The target is a galectin from mosquitoes (Culicidae), or possibly one domain of it. The site is an exposed β-sheet edge near its C-terminus, together with a neighbouring strand and nearby loops.

Target sequence: MSKRPFTAQLPRTPEYGDEILIRGKLKSDARNFSVNFCLPRPAQVPDGQSPPHIAYHFRTIFHDDGSSAVIHNWKNSVWQAETVEENYWMVDRNEKFTLIFRFHEEVFKVFAEDTQHTPDYEFGHQLPVEAITLIELWDDIEYVEEIAFKYRNADR

The starting minibinder, 91 residues long: MIQEVKEVVKEVAEEKGLKMYVLSEDDDSISLKVVDEDDIDDDDKAYFFYINKSDEGAILEGETRRSGLVVPASPNLSLEEIKSAVRRFIQ

Folding the sequences together gives this model.
């Protein structure tokens, strides 16, 4: 029995200034939660395999001892060198969450709850932002309430 | 479930003083346009919604010039939560 992510196709390719907002709830006993910003799957790669090109992998992990962490990575055929930071954003798995990703010129900016503060995390662009076509949400999610896309430039 | 989601969109449109128009509808999918009656020909002022059956219920998508929405309507998500997402989307 294989796990399957929740997937959402982007209505249009991202530009700098665009934002993606995710509302949902993790399972109260969640161990893992990941967001992937994916490039198109090559035709020869079966649907059941991991995407070969991930522009940004944002992962949150929770340990039995009560500690937690955020892991940043990207994939270019293989996973690259990960960066580990403290988990500042998911304080209570019993609560609904809001997580916002902004495509800034040099980095992804990640905000918990709203954008009225400095980013909780940043991650440098490794693959072309305009090539991102799909978002995946993985692991211990109870439900996804909405994924909202806010475009900076309506004239596109 | 697609009919229940359609009704949610209609209710929110009415709350906002807008009219809902059914662009297409069959057993598995519904396309909707929500706009002020006075602006019916102005797509820049319209909200478009697409409701499609899925394995777990339905998927509601929303679209404007400036924004997009995806609501995976499943048994774990109440109609009131779907309604709240639609309310946030229709400004």
């Amino acid at each position: 029995m294989s796990k399957r992510p929740f997937t959402a196709q982007l209505p249009r390719t991202p530009e700098y200034g665009d934002e993606i907002l995710i509302r949902g709830k993790l399972k109260s006993d969640a161990r893992n939660f990941s967001v992937n910003f994916c490039l198109p799957r090559p035709a020869q790669v079966p649907d059941g395999q991991s995407p070969p090109h991930i522009a940004y992998h944002f992962r949150t992990i929770f340990h039995d001892d009560g500690s937690s962490a955020v892991i940043h990575n990207w994939k270019n055929s293989v996973w690259q060198a990960e960066t580990v930071e403290e988990n500042y954003w998911m304080v209570d798995r019993n609560e609904k969450f809001t997580l916002i990703f902004r495509f800034h010129e040099e980095v992804f900016k990640v905000f918990a709850e709203d954008t009225q503060h400095t980013p909780d995390y940043e991650f440098g662009h490794q693959l072309p932002v305009e090539a991102i076509t799909l978002i995946e949400l993985w692991d211990d999610i109870e439900y996804v309430e909405e994924i909202a896309f806010k475009y900076r430039n309506a004239d596109r | 479930m697609i009919q229940e989601v359609k009704e949610v969109v209609k209710e929110v449109a009415e709350e906002k003083g807008l009219k809902m128009y059914v662009l297409s509808e069959d057993d598995d999918s519904i396309s909707l346009k929500v706009v002020d009656e006075d602006d019916i020909d102005d797509d820049d002022k319209a909200y478009f919604f697409y409701i499609n059956k899925s394995d777990e219920g339905a998927i509601l998508e929303g679209e404007t010039r400036r924004s997009g929405l995806v609501v995976p309507a499943s048994p774990n998500l109440s109609l009131e939560e779907i309604k709240s997402a639609v309310r946030r989307f229709i400004q």

The binder's fifth strand pairs with that edge, its G68 and V70 making backbone hydrogen bonds to the target's F149 and I147. Its second helix brings E81 and R88 up to the target's charged K96, R23, E145 and E146.

Every structure and outcome here is computed, not measured. All mutations are in the binder, and each design is built from and compared with the working design, the best so far.

## Design 1: V71Y

Is V71Y a gain or a loss for binding? Seemingly a large loss, as predicted. V71 sits in the pairing strand and only grazes the target's E145 and E146, yet with tyrosine the model cannot place the binder reliably. The small, β-branched valine may matter more for the strand's shape than for its contacts.

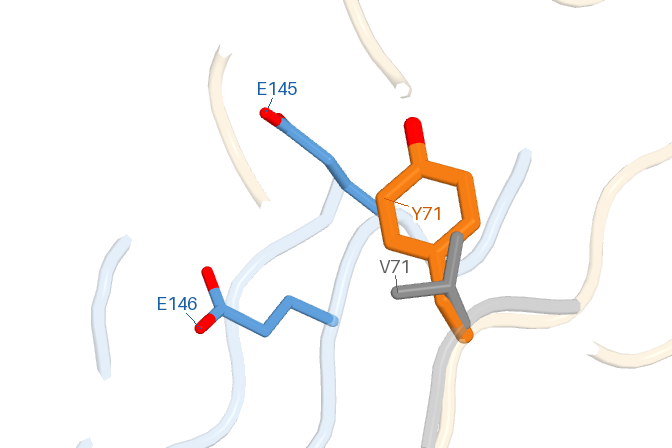
V71Y beside the target's E145 and E146, with the old side chain gray, the new one orange and target residues blue. Only one of the repeated predictions is pictured each time, with dashes for its possible hydrogen bonds; the discussion ignores those that don't recur across predictions.

## Design 2: V70M

Would you keep V70M or drop it? Drop it; predicted binding suffers badly. V70 bonds through its backbone to the target's I147 and rests against F149, whereas methionine yields no dependable complex. Its flexible side chain may brace the strand poorly, though the contacts do not settle this.

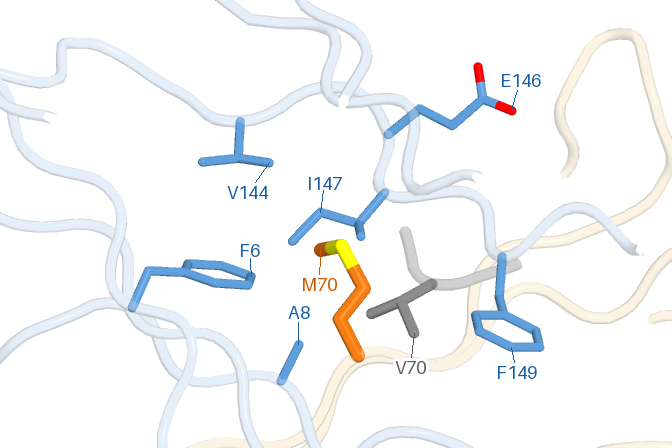
V70M among the target's F6, A8, I147 and F149.

## Design 3: R66W and S67A

Do R66W and S67A impair binding? No, they greatly improve predicted binding, and this becomes the working design. Loop residue 66 keeps its backbone bond to the target's Y151 but leaves A154. Alanine at 67, like serine, just brushes the target's F149 and Y151, and the binder's N76 loses its hydrogen bond to the target's E142 backbone. These contacts do not explain the gain, and neither mutation can be credited alone.

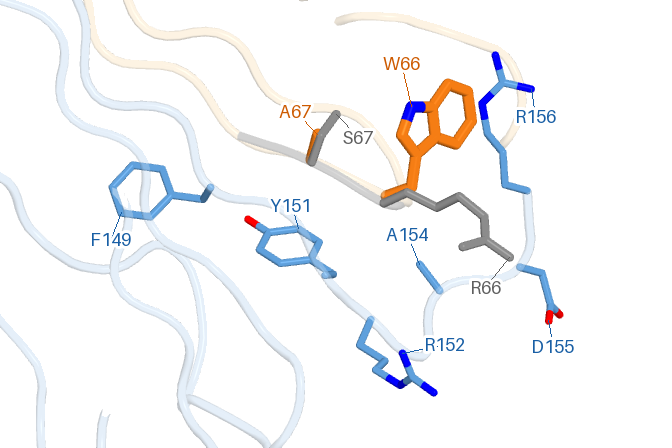
R66W and S67A near the target's F149, Y151 and A154.

## Design 4: A67N

Does A67N come out as a gain or a loss? Seemingly a loss in modelled binding. Asparagine adds the target's K150 to alanine's faint contacts with F149 and Y151, but gains no hydrogen bond. A larger side chain may sit awkwardly at the start of this strand.

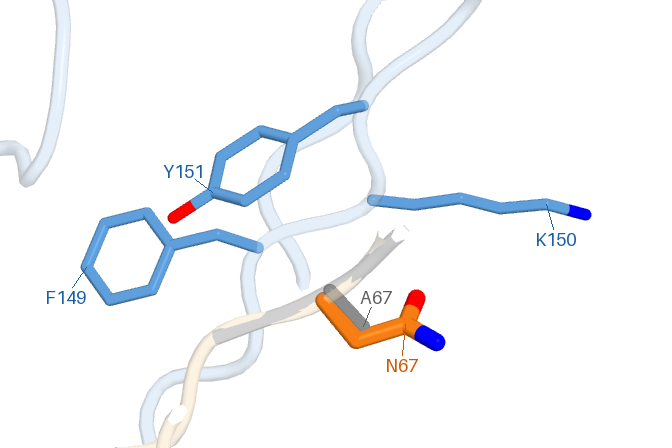
A67N next to the target's F149, K150 and Y151.

## Design 5: V71Y

Now that W66 and A67 are present, would you keep V71Y? Drop it; binding is again predicted to suffer greatly. Valine's light touch on the target's E145 and E146 gives way to an uncertain placement, so the mutations upstream do not rescue tyrosine.

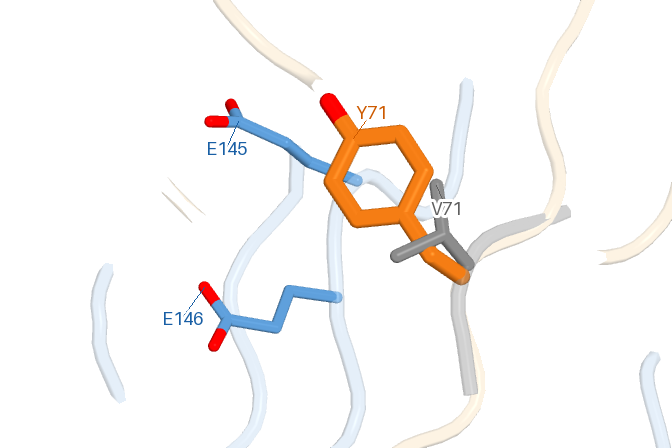
V71Y by the target's E145 and E146.

## Design 6: V70L and V71Y

Do V70L and V71Y together impair binding? Yes, severely, in the prediction. These valines border the target's E145, E146, I147 and F149, and with both replaced no reliable complex forms. V71Y does this alone, so little can be learned about leucine.

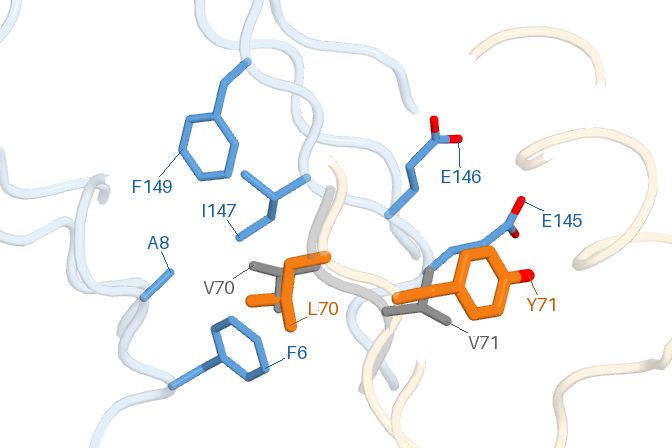
V70L and V71Y along the target's E145, E146, I147 and F149.

## Design 7: V70L and R88Q

Is pairing V70L with R88Q a gain or a loss? Seemingly a loss for computed binding. L70 keeps the backbone bond to the target's I147 but leans on F6 instead of F149. In the helix, Q88 hydrogen-bonds to the target's R23, removing a like-charge pairing but giving up arginine's salt bridges to E145 and E146. The binder's R65 also trades its salt bridge with the target's D155 for a backbone bond. The lost charge pairs are a plausible cost, though neither mutation is isolated.

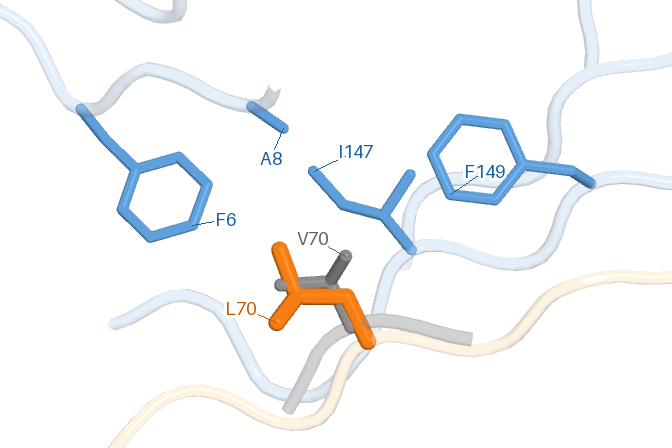
V70L facing the target's F6, A8, I147 and F149.

## Design 8: V71L and Q91M

Would you keep V71L with Q91M? Drop them; modelled binding falls steeply. V71 lies at the fringe of the target's E145 and E146, and the terminal Q91 has no consistent partner. The variant has no trustworthy placement to show which mutation is responsible.

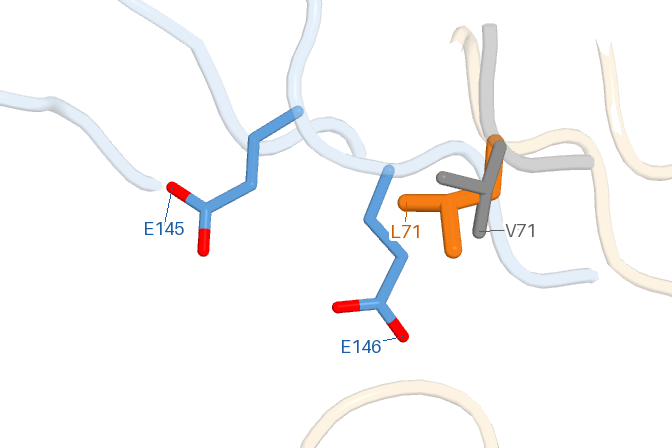
V71L close to the target's E145 and E146.

## Design 9: N76Y

Does N76Y impair binding? Yes, predicted binding is impaired. This loop residue lies against the target's Y143 as either asparagine or tyrosine. The ring brings no new partner, and the contacts leave the decline unexplained.

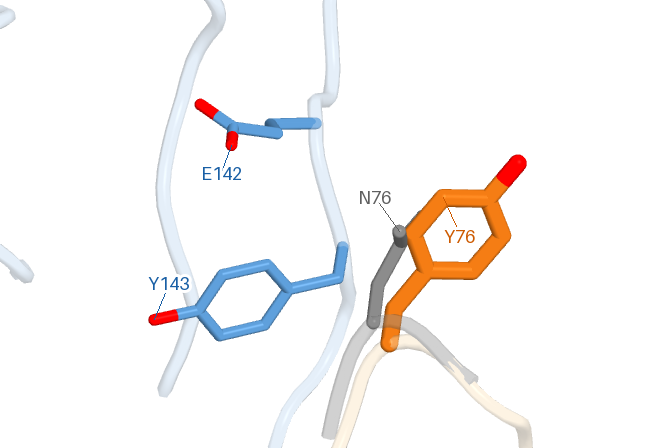
N76Y beside the target's E142 and Y143.

## Design 10: L69V and R88Q

Are L69V and R88Q a gain or a loss? Seemingly a heavy loss, by the model. Strand residue L69 rests on the target's E146, which R88 also holds by a salt bridge, and the variant cannot be positioned with confidence. R88Q still allowed a complex in design 7, so suspicion falls on shortening L69, or on disturbing both contacts with E146 at once.

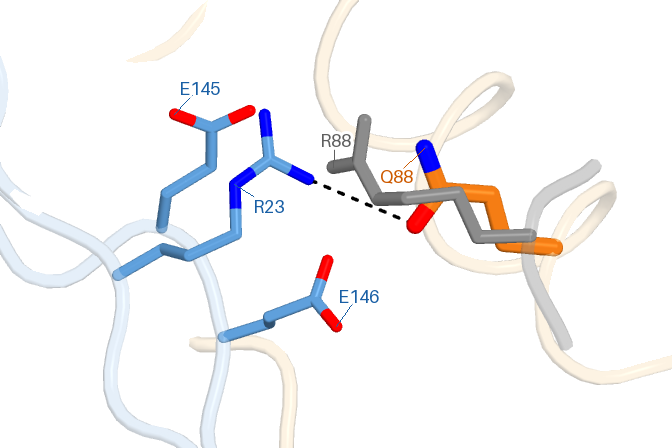
R88Q near the target's R23, E145 and E146.

## Design 11: W66H

Should W66H be kept or dropped? Drop it; expected binding suffers greatly. Tryptophan's backbone bond to the target's Y151 disappears as the binder docks differently. H66 now lies against the target's W138 and D139 and hydrogen-bonds with N36, H57 and D139. Both arginine and tryptophan support the original arrangement, so their greater reach may help.

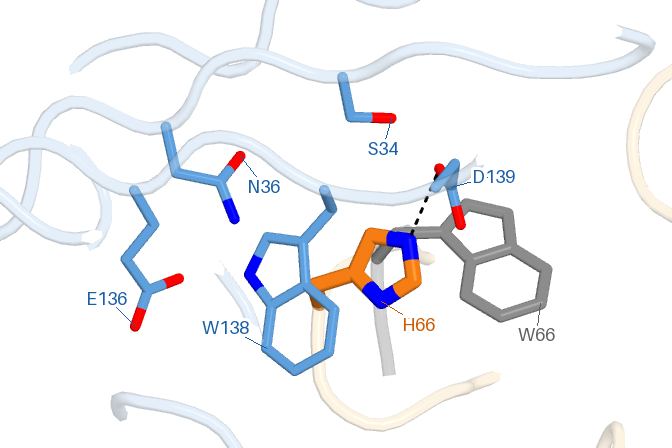
W66H near the target's N36, W138 and D139, with the old binder laid onto the new pose.

## Design 12: A67W

Does A67W impair binding? Yes, the predicted damage is large. Alanine skims the target's F149 and Y151, while tryptophan reaches to A154 instead. Together with A67N, this suggests that extra bulk here disturbs the fit.

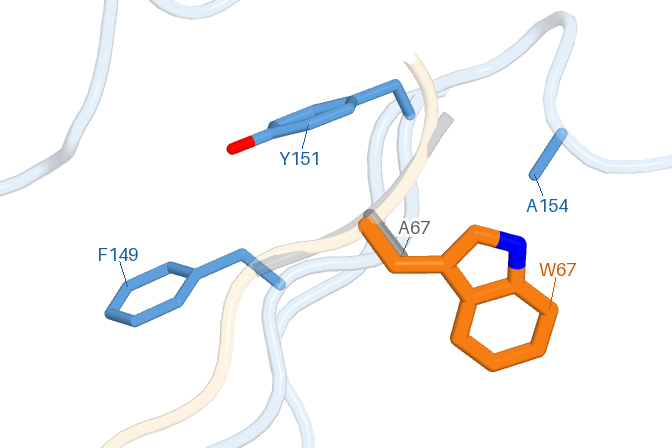
A67W among the target's F149, Y151 and A154.

## Design 13: V71L

On its own, is V71L a gain or a loss? Seemingly a large loss in predicted binding. Valine scarcely meets the target's E145 and E146, but leucine leaves no credible complex, so Q91M is not needed to explain design 8. Leucine and tyrosine are both larger than valine and lack its strand-favoring β-branch, and either difference could matter.

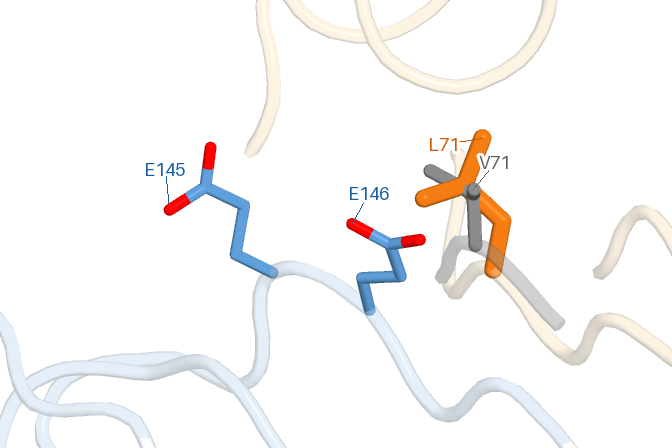
V71L alongside the target's E145 and E146.

## Design 14: G68E and R88L

Would you keep G68E with R88L? Drop them; computed binding suffers sharply. G68 pairs with the target's F149 backbone and R88 bridges to E145 and E146, but the variant finds no settled position. It adds a negative charge beside a nonpolar patch and removes a positive one beside acids, and either could be costly.

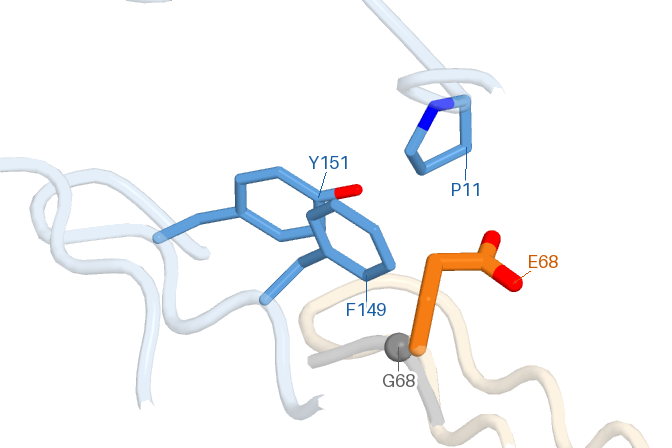
G68E facing the target's P11, F149 and Y151.

## Design 15: V70F

Does V70F impair binding? No; predicted binding is left about intact, and the working design keeps valine. F70 preserves the backbone bond to the target's I147 and trades contact with F149 for A8 and I147. The binder's V71 and E81 also settle against the target's E146 and E145, respectively. Since a ring fits, size alone cannot explain methionine's result.

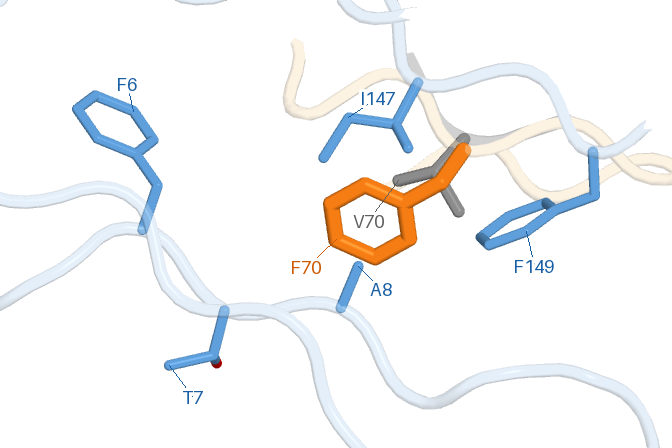
V70F among the target's A8, I147 and F149.

## Design 16: G68A

Is G68A a gain or a loss? Seemingly a gain in predicted binding, and it joins the working design. Alanine retains the backbone bond to the target's F149 and adds a methyl group against P11 and F149, probably covering nonpolar surface that glycine leaves bare. The binder's V70 loses touch with F149, while its E81 presses against the target's Y143 and E145.

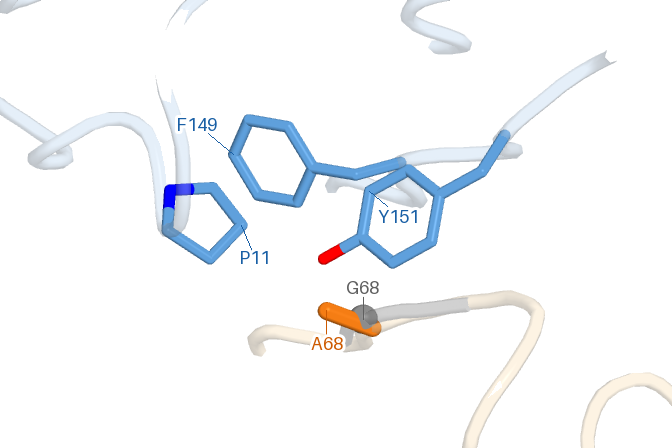
G68A next to the target's P11 and F149.

## Design 17: R65Y and A68Y

Would you keep R65Y with A68Y? Either way; modelled binding hardly shifts, so the working design stays as it is. Y68 makes the same contacts as alanine with the target's P11 and F149. Loop residue 65 exchanges its hydrogen bond and packing with the target's D155 for contact with A154 and R156, while the binder's W66 leaves R156. Position 68 apparently has room for a ring, although opposing effects could cancel.

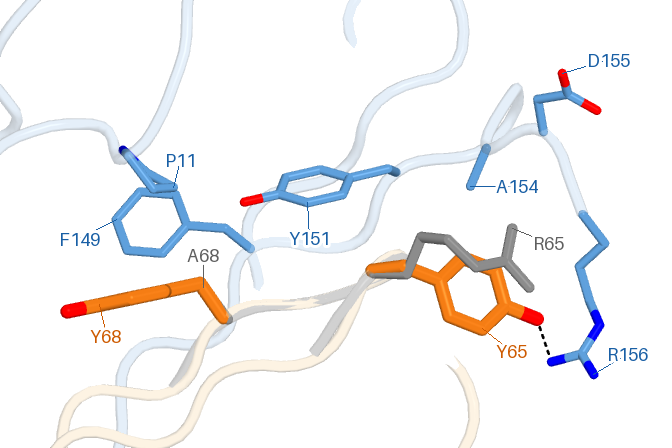
A68Y and R65Y near the target's P11, F149, A154, D155 and R156.

## Design 18: E81N

Does E81N impair binding? No, it improves predicted binding and is carried forward. In the helix, E81 forms a salt bridge to the target's K96 and a hydrogen bond to Y143, but sits near the like-charged E145. Asparagine gives up those bonds, stays against Y143 and E145, and hydrogen-bonds to E145. Turning repulsion into a bond plausibly outweighs the lost bridge. The binder's V70 and S74 also gain contact with the target's A8 and F6, respectively, while its R65 stops packing against D155.

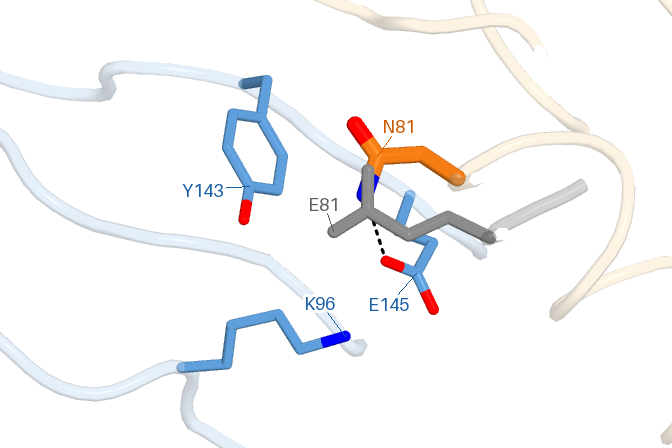
E81N among the target's K96, Y143 and E145.

## What the target wants

Which design is best overall? Design 18, which carries R66W, S67A, G68A and E81N. It is predicted to bind far better than the start, with a confidently modelled interface.

Its sequence: MIQEVKEVVKEVAEEKGLKMYVLSEDDDSISLKVVDEDDIDDDDKAYFFYINKSDEGAILEGETRWAALVVPASPNLSLENIKSAVRRFIQ

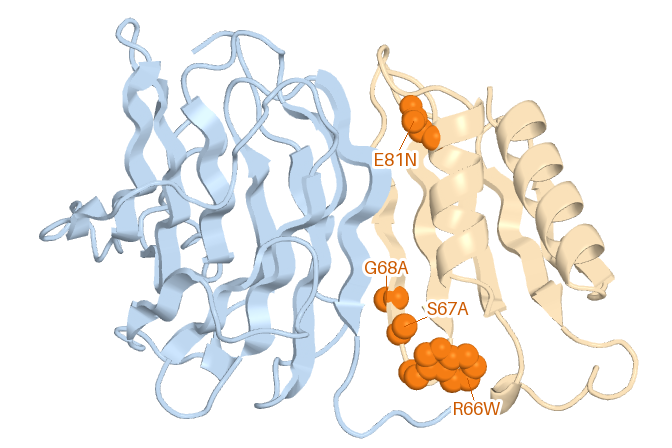
The final complex, with the target pale blue, the binder pale orange and side chains that differ from the start as orange spheres.

What do the predictions favor along the sheet edge? They favor backbone pairing of binder positions 66, 68 and 70 with the target's Y151, F149 and I147. The preferred side chains are tryptophan at 66 together with a small alanine at 67, alanine at 68 against the target's P11 and F149, valine or phenylalanine at 70, and valine at 71. In the following loop, the binder's P72 covers the target's F6 and V144, and L77 meets Y143 and E145, though neither is varied here.

And around the target's acidic E145 and E146? The predictions favor a neutral hydrogen-bond donor, asparagine, at binder position 81. They also support retaining L69 and the salt-bridging R88, although these are only changed alongside other mutations.

What should a binder avoid? The predictions disfavor histidine at 66, asparagine or tryptophan at 67, methionine at 70, tyrosine at 76, and leucine or tyrosine at 71, a position that hardly contacts the target yet accepts neither replacement.